# Minibinder variants against a Eubacteriales SAM-dependent methyltransferase

Target sequence: MELSKRMNAVVSMVKKCDTVADIGTDHGYVPVYIIKNGISKKAFACDVNKGPLEKAKTNISNYNCSDFIETRLGSGLSVIKPFEVDTAIIAGMGGMLVIDILKNSKDTVQSLKQLVLQPQLDIDKVRRYIHSIGFKIEDEEMLIDEGKYYTVINAVKGNEKYDRDIDYIFGKCLIDKKSDILKKYAEFMLNKTENIIKNLSENNSESAVNKKNELEIECKFYREVLECL

Starting minibinder sequence: MRPFSEDMIDLVRAVRNGLSRSDFYQRMFEIANDFALFLDSSDFDFIYDLFRQPKISKSEIRVLRNFFGIEDSDEFFDFLQ

Predicted starting complex, target first:
């Protein structure tokens, strides 16, 4: 069985444990991989949609994992009881949806040993939120797959707070290990953002001025992080 | 998957016909993901406000080109003009 680069990055962050829940498992490949490689003894393949979950059931059966992987139809972590799993995986979602999933199942989230998160928007807000609920970020990975940048966050129970905004915006773990992918991202975004600012400077509307000011602040963050990479 | 310009033209029309900001965010997120656009939620706010305007200026169209400057976008920008 072959996983995409993104899925490989996600599963590589999962610590060996007894039970994992994969939230939004539209094909079930992650739970199958986890069971087949002995990362956990049991897994839950969870999705809000019947179609993806039926595909997951088929794949689970085809890999002879039906005794170890249970499918659950429902929204987010609502289908998982407190202490039922050690690790929750939430990948391929916008960051505000990730936060909403965690907020709506506080008792279950507090019972987890690990969160493996792959938010695709508002990643800084996700980092701030998990720090606010008693998780620390043990590791991060950033990758490019088919022209898209992805970030995977490995969080465990603990108290942590970062000192700098760039630590939340870009990921302190990625900065500390001098991620080449983060450097490429920040260089690309600095150049792109400077070009947008140039074009906004031709427009005196209130919205253009406000957007320009916002983007100038972002450029300061890109320059700041590049000094650390 | 639909062409970028078709999705964006439909989105502009929907916004001008009263599509909510939250529904716009969901559709813009899907388009940005499908076409690997480097946008965040504050960019979505800015774009939504531009799409609500009955006319989008030449300078605003240049800014939008910076956000969406992908190969298959000319039809969309012709529509905006």

All structures and outcomes here were computed, so they describe how good an interface is predicted to be and have not been tested by experiment.

## Variant 1: Phe38His/Asn66Gly

Phe38His/Asn66Gly outperformed the starting design in silico and became the parent sequence. In a binder loop, His38 lay against the target's Tyr149, Phe188 and Met189 and kept a backbone hydrogen bond to Lys192, just as phenylalanine had. In binder helix 4, Gly66 gave up asparagine's hydrogen bond to the target's Asn199 and only grazed Lys192 and Ile196. The contacts did not explain the gain, and neither mutation was tested alone.

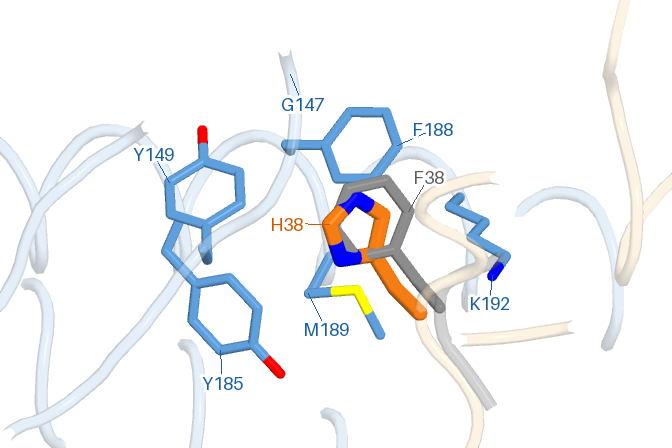
Phe38His beside the target's Tyr149, Phe188, Met189 and Lys192, with the old side chain in gray, the new one in orange and target residues in blue. The close-ups each come from a single predicted structure, whose polar contacts are dashed; the text follows the consensus of the predictions, so the two can differ.

## Variant 2: Phe46Leu/Ser59Thr

Phe46Leu/Ser59Thr underperformed the parent sequence in silico by a wide margin, and the binder could not be placed reliably on the target. Phe46, in helix 3, had rested against the target's Leu200, Ser207 and Lys211, whereas Ser59, in helix 4, had only brushed Glu202 and Asn203. Losing the broad aromatic ring seemed the likelier cause, although the two mutations were not separated.

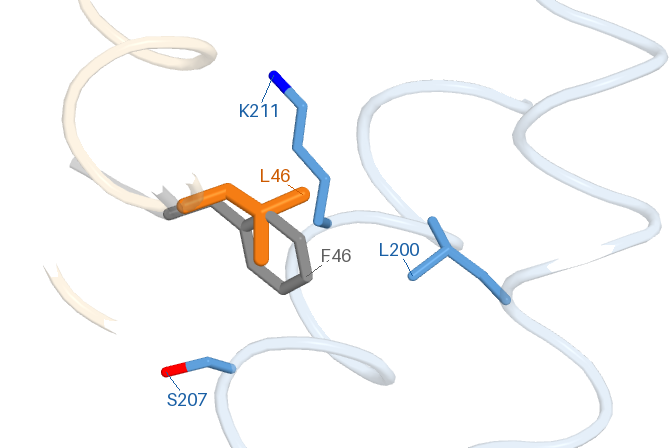
Phe46Leu with the target's Leu200, Ser207 and Lys211.

## Variant 3: Asn33His/His38Tyr/Phe46Glu

With Asn33His/His38Tyr/Phe46Glu, the binder heavily underperformed in silico and had no dependable binding position. Asn33, in helix 2, had hydrogen-bonded to the target's Gln120 and, through a backbone bond, to Lys148. His38 had covered the target's patch around Phe188, and Phe46 had met Leu200. Disturbed hydrogen bonds, a larger ring at 38 or a charge beside Leu200 could each have been responsible.

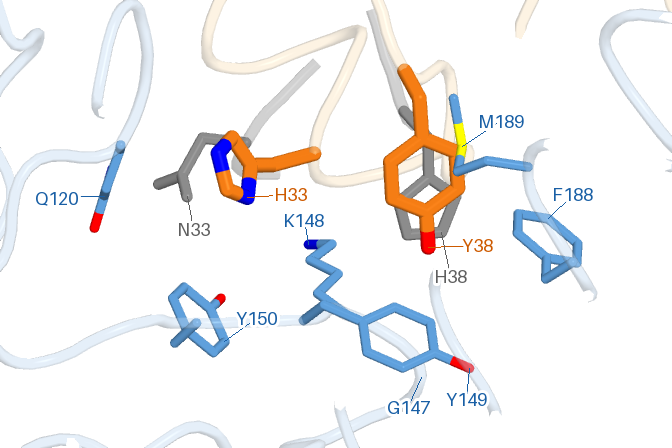
His38Tyr and Asn33His among the target's Gln120, Lys148, Tyr149, Phe188 and Met189.

## Variant 4: Asp34Leu/Ser42Gly/Ser57Asn

Asp34Leu/Ser42Gly/Ser57Asn performed on a par with the parent sequence in silico and was not kept. Gly42, in helix 3, lost serine's side-chain hydrogen bond to the target's Lys211 but retained the backbone one, suggesting that the hydroxyl was dispensable. Positions 34 and 57 went from faint contact with the target's Lys148 and Asn203, respectively, to none that persisted.

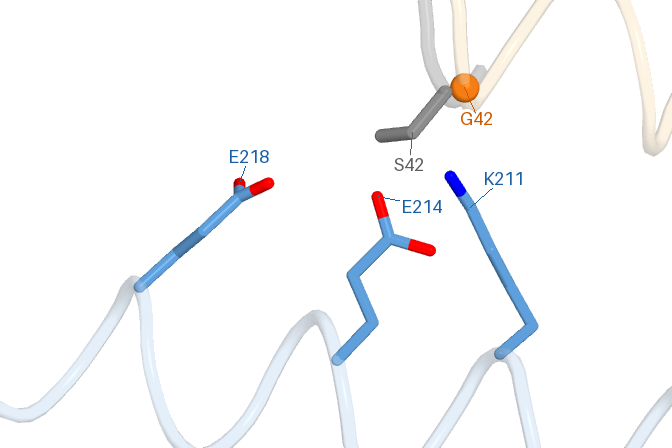
Ser42Gly near the target's Lys211, Glu214 and Glu218.

## Variant 5: Asp34Gln/His38Thr

Asp34Gln/His38Thr left in silico performance about level, so the parent sequence stayed. Gln34 lost aspartate's glancing contact with the target's Lys148. The smaller Thr38 no longer reached the target's Tyr149 or Phe188, but still met Met189 and kept the backbone hydrogen bond to Lys192. A ring at position 38 was apparently not required.

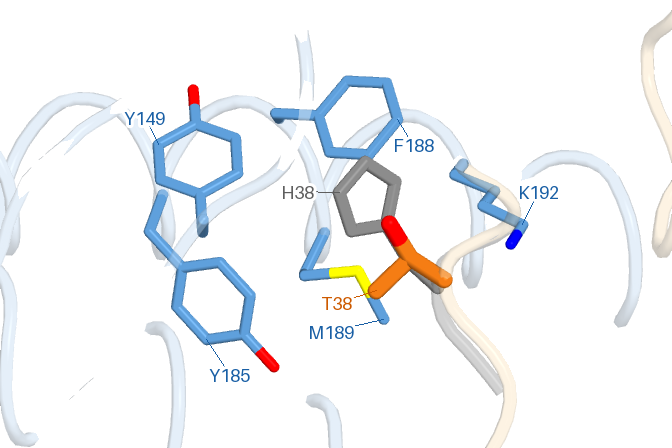
His38Thr with the target's Tyr149, Phe188, Met189 and Lys192.

## Variant 6: His38Glu

The single mutation His38Glu outperformed the parent sequence in silico and was carried forward. Glu38 preserved histidine's contacts with the target's Tyr149, Phe188, Met189 and Lys192, and added a salt bridge to Lys148 and a hydrogen bond to the Tyr149 backbone. The neighbouring loop residues also engaged, with binder Ala36 settling against the target's Gly147 and binder Leu37 making a backbone hydrogen bond to Lys148.

Glutamate probably suited this site because its methylene groups could lie along the nonpolar patch while its carboxylate reached a positive charge and a backbone amide at the edge.

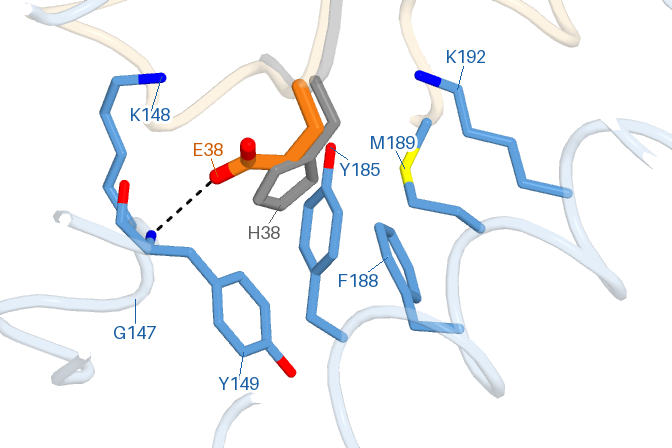
His38Glu among the target's Gly147, Lys148, Tyr149, Phe188, Met189 and Lys192.

## Variant 7: Phe29Ser/Glu38Tyr

Phe29Ser/Glu38Tyr underperformed the new parent sequence in silico. Phe29, in helix 2, had nestled against the target's Met93, Gly94, Gln120 and Leu121, whereas serine only skimmed Leu121. Tyr38 kept the hydrogen bond to the target's Tyr149 backbone and extended its packing to Tyr185, but lost the Lys148 salt bridge and the backbone bond to Lys192.

The binder's loop contacts rearranged too: Ala36 left the target's Gly147, and Leu37 switched its backbone bond from Lys148 to Lys192. Both the missing ring at 29 and the missing charge at 38 plausibly contributed.

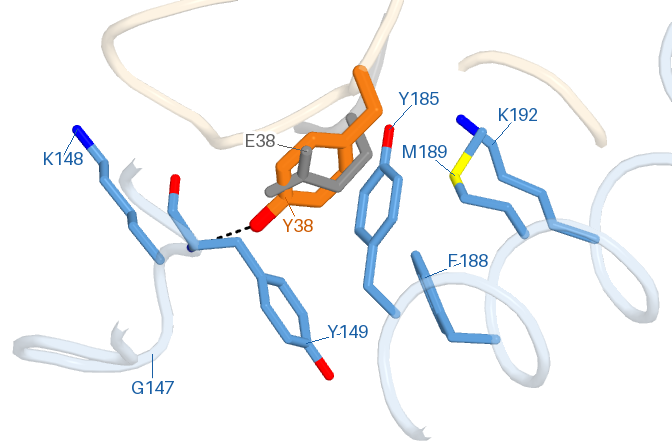
Glu38Tyr with the target's Lys148, Tyr149, Tyr185, Phe188, Met189 and Lys192.

## Variant 8: Arg52Ala/Ser59Val

Arg52Ala/Ser59Val roughly matched the parent sequence in silico and was set aside. Position 52, in helix 3, made no lasting contact with the target as either residue. Val59 exchanged serine's hydrogen bond to the target's Asn203 for packing against Glu202. This tolerance of a branched side chain at 59 pointed further toward Phe46Leu as the problem in variant 2.

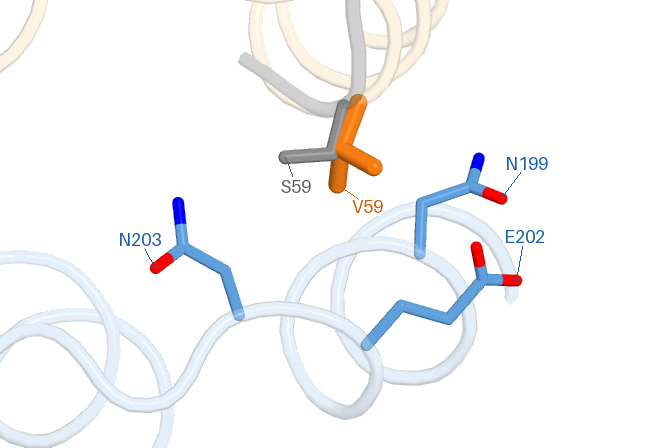
Ser59Val beside the target's Asn199, Glu202 and Asn203.

## Variant 9: Phe46Tyr

Phe46Tyr made no appreciable difference in silico, and the parent sequence was unchanged. Tyrosine leaned on the target's Lys211 as phenylalanine had. Either ring could presumably lie along the hydrocarbon part of the lysine, and the added hydroxyl found no hydrogen-bond partner on the target.

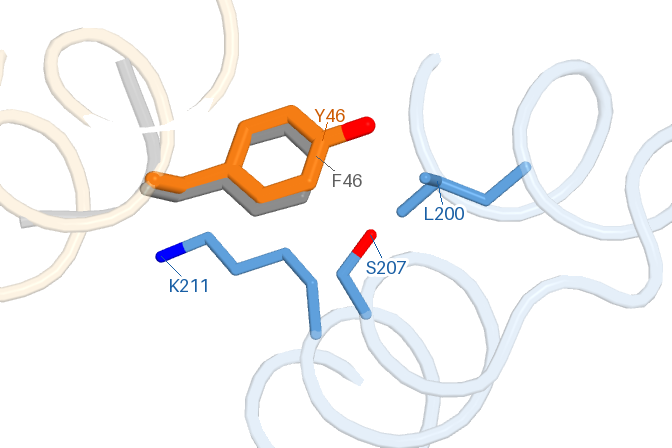
Phe46Tyr against the target's Leu200, Ser207 and Lys211.

## Variant 10: Gly69Glu

Gly69Glu neither outperformed nor underperformed the parent sequence in silico, and it was not retained. Position 69, in the loop after binder helix 4, had no persistent contact with the target before or after the mutation, consistent with the flat result.

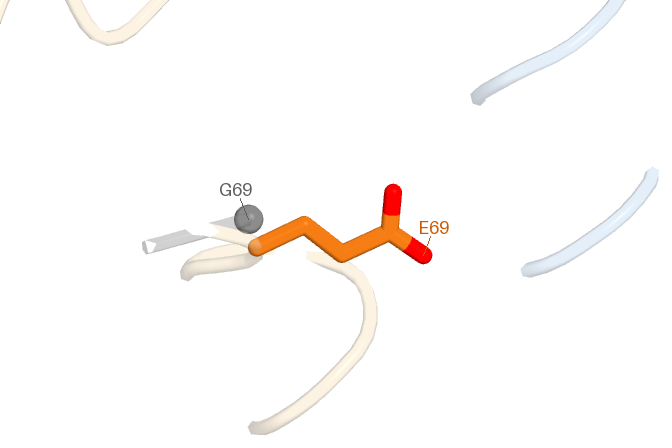
Gly69Glu, with no target residue near enough to be drawn.

## Variant 11: Phe46Tyr/Asp74Glu/Gln81Arg

In silico, Phe46Tyr/Asp74Glu/Gln81Arg came out about even with the parent sequence, which remained in place. Tyr46 met the target's Ser207 as well as Lys211, without evident benefit. Position 74, in helix 5, and position 81, at the binder's C-terminus, stayed out of the interface.

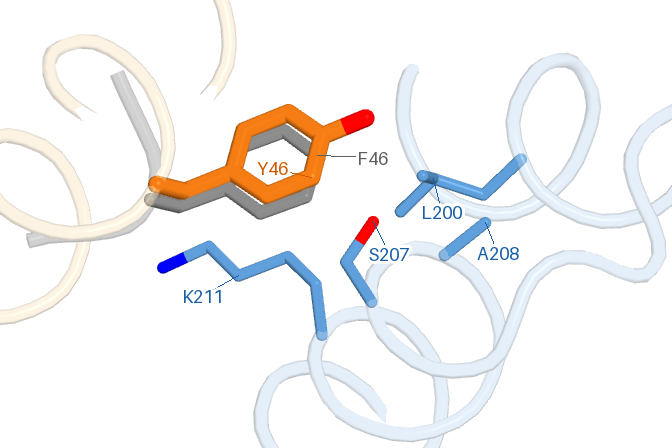
Phe46Tyr with the target's Leu200, Ser207, Ala208 and Lys211.

## Variant 12: Ala36Lys/Leu39Pro

Ala36Lys/Leu39Pro severely underperformed in silico, leaving the binder's placement uncertain. Both mutations fell in the loop carrying Glu38. Ala36 had fitted against the target's Gly147 and Lys148, where a long, positive side chain might have been crowded or repelled. Leu39 had only light contact with the target's Leu121 and Lys192, but proline restricts the backbone and removes its amide hydrogen, so it could have distorted the loop.

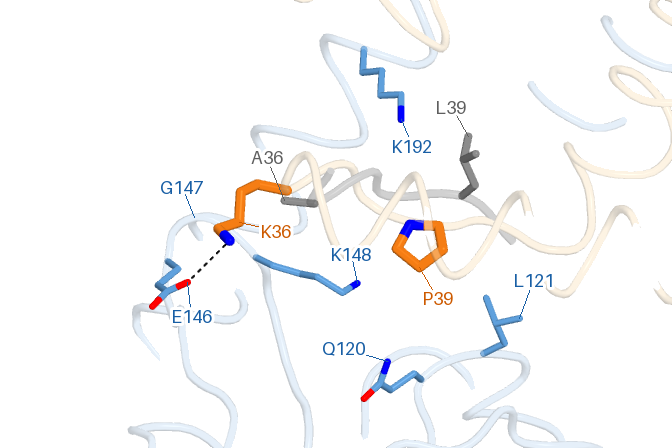
Ala36Lys and Leu39Pro near the target's Leu121, Gly147, Lys148 and Lys192.

## Variant 13: Ala36Glu/Phe44Ile

Ala36Glu/Phe44Ile underperformed the parent sequence in silico by a large margin. Glu36 lost alanine's close fit against the target's Gly147 and Lys148, and only grazed Gly147 and the acidic Glu146. In helix 3, Ile44 failed to keep phenylalanine's contact with the target's Leu121, and binder Phe67 also came away from the target's Lys211.

Long side chains of either charge at 36 had now accompanied large losses, hinting at limited room, though each came with a second mutation.

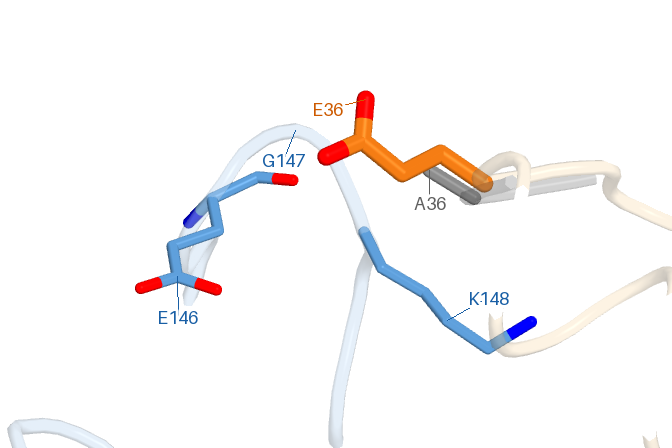
Ala36Glu beside the target's Glu146, Gly147 and Lys148.

## Variant 14: Leu37Gln/Glu38Ala/Ser57Leu

For Leu37Gln/Glu38Ala/Ser57Leu, the result was marked underperformance in silico. Ala38 touched the target's Tyr185 and Met189 but lost all of glutamate's polar bonds, along with its packing against Tyr149 and Phe188. Gln37 lay against the target's Lys148 and Tyr149 without leucine's backbone hydrogen bond, while position 57 remained peripheral.

Binder Ala36 also lost its packing, and Ser42 its backbone bond to the target's Lys211. New bonds from binder Asn33 and Asp34 to the target's Lys148 did not compensate. Loosening of the loop around position 38 was the likeliest explanation.

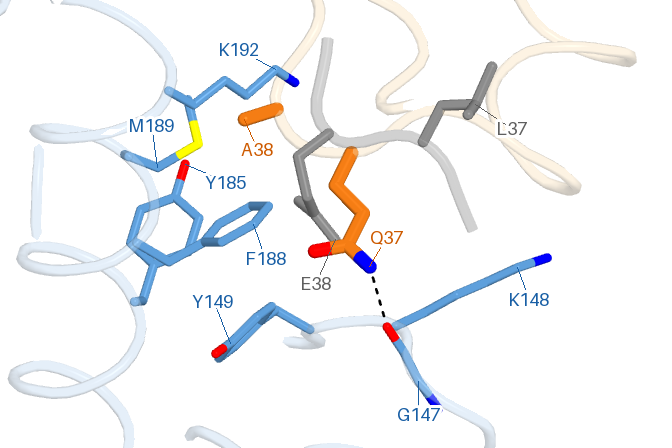
Glu38Ala and Leu37Gln with the target's Lys148, Tyr149, Tyr185, Met189 and Lys192.

## Variant 15: Phe29Asn/Ser41Asp/Asp43Ser

Phe29Asn/Ser41Asp/Asp43Ser greatly underperformed in silico, and the binder moved on the target. Asn29 lost the ring's contacts around the target's Met93 and Leu121. In helix 3, Ser41 had hydrogen-bonded to the target's Asp122, and the aspartate replacing it made no stable contact, perhaps through charge repulsion. Ser43 reduced the salt bridge with the target's Lys211 to a hydrogen bond.

In the new position, binder Asp40 paired with the target's Lys211, but binder Asn33 and Ala36 lost their contacts. No single mutation could be blamed.

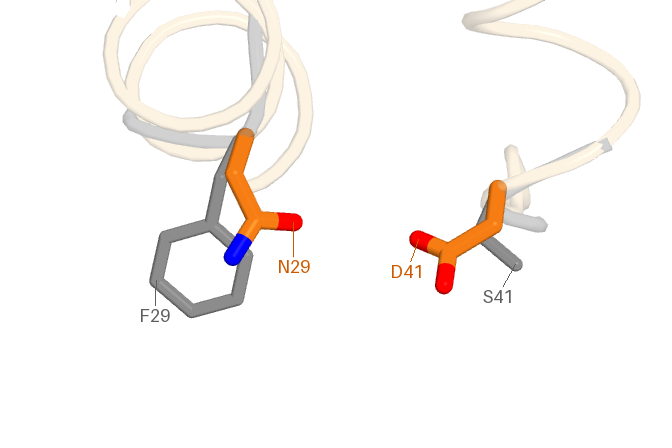
Phe29Asn and Ser41Asp, with the old binder overlaid on the new pose and no target residue near enough to be drawn.

## Variant 16: Ala32Thr/Asp43Val

The pair Ala32Thr/Asp43Val substantially underperformed in silico, and no trustworthy complex was predicted. Ala32, in helix 2, had been only marginally in contact with the target's Lys148, whereas Asp43 had formed a salt bridge with Lys211 that valine could not make. As in variant 15, losing this charge coincided with a large drop, although the branched threonine might also have disturbed helix 2.

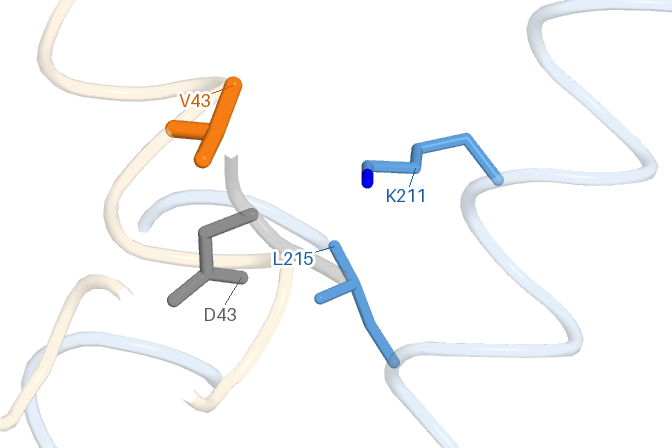
Asp43Val near the target's Lys211 and Leu215.

## Variant 17: Phe46Tyr/Gly69Glu/Ser73Glu

Phe46Tyr/Gly69Glu/Ser73Glu outperformed the parent sequence in silico and replaced it. Tyr46 spread across the target's Leu200 and Ser207 in addition to Lys211. Glu69 lay along the target's Lys192 and formed a salt bridge with it, where glycine had made no lasting contact. Loop position 73 stayed clear of the target as both serine and glutamate.

Phe46Tyr and Gly69Glu had each been neutral alone, and Ser73Glu was never isolated. The broader packing and new charge pair may explain the gain, but the credit belonged to the combination.

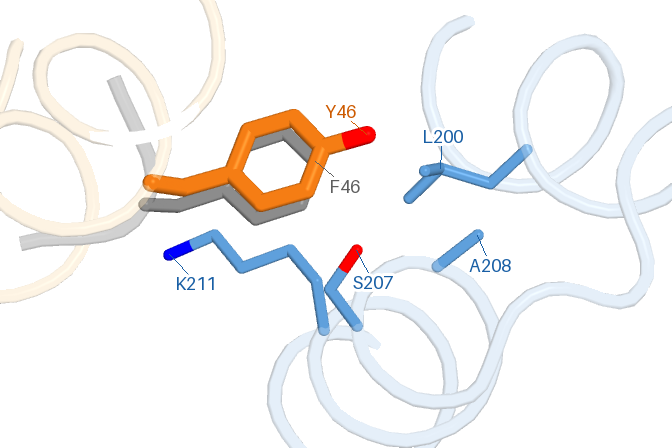
Phe46Tyr among the target's Leu200, Ser207, Ala208 and Lys211.

## Final design

Variant 17 was the best overall. Carrying Phe38Glu/Phe46Tyr/Asn66Gly/Gly69Glu/Ser73Glu relative to the starting design, it far outperformed that design in silico, and its interface was predicted with confidence.

Final minibinder sequence: MRPFSEDMIDLVRAVRNGLSRSDFYQRMFEIANDFALELDSSDFDYIYDLFRQPKISKSEIRVLRGFFEIEDEDEFFDFLQ

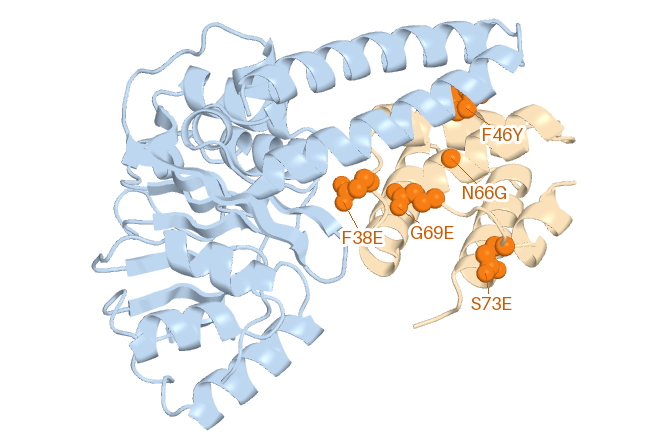
The whole final complex, with the target in pale blue, the binder in pale orange and the side chains that differ from the start as orange spheres.

## What the predictions favored for this target

The predictions favored acidic binder residues facing the target's lysines: Glu38 with Lys148, Asp43 with Lys211 and Glu69 with Lys192. The evidence was clearest for Glu38, which improved the design on its own and combined a salt bridge with nonpolar contact against the target's Tyr149, Phe188 and Met189. Glu69 formed its pair only in combination with other mutations.

The favored designs also kept aromatic rings, with Phe29 against the target's Met93 and Leu121, Phe44 near Leu121, and phenylalanine or tyrosine at 46 by Leu200 and Lys211. A small Ala36 fitted against the target's Gly147, while binder Asn33 and Ser41 hydrogen-bonded to the target's Gln120 and Asp122. Binder Arg62, Val63 and Phe67 met the target helix running from Ile196 to Glu202 but were never varied. Binder positions 34, 42, 52, 59, 74 and 81 tolerated substitution.

The predictions argued against removing the rings at binder positions 29, 44 and 46, neutralizing Asp43, placing an acid at 41, putting long charged residues at 36, trimming 38 to alanine or introducing proline at 39. These cautions remain inferences, because each arose from a variant with several mutations.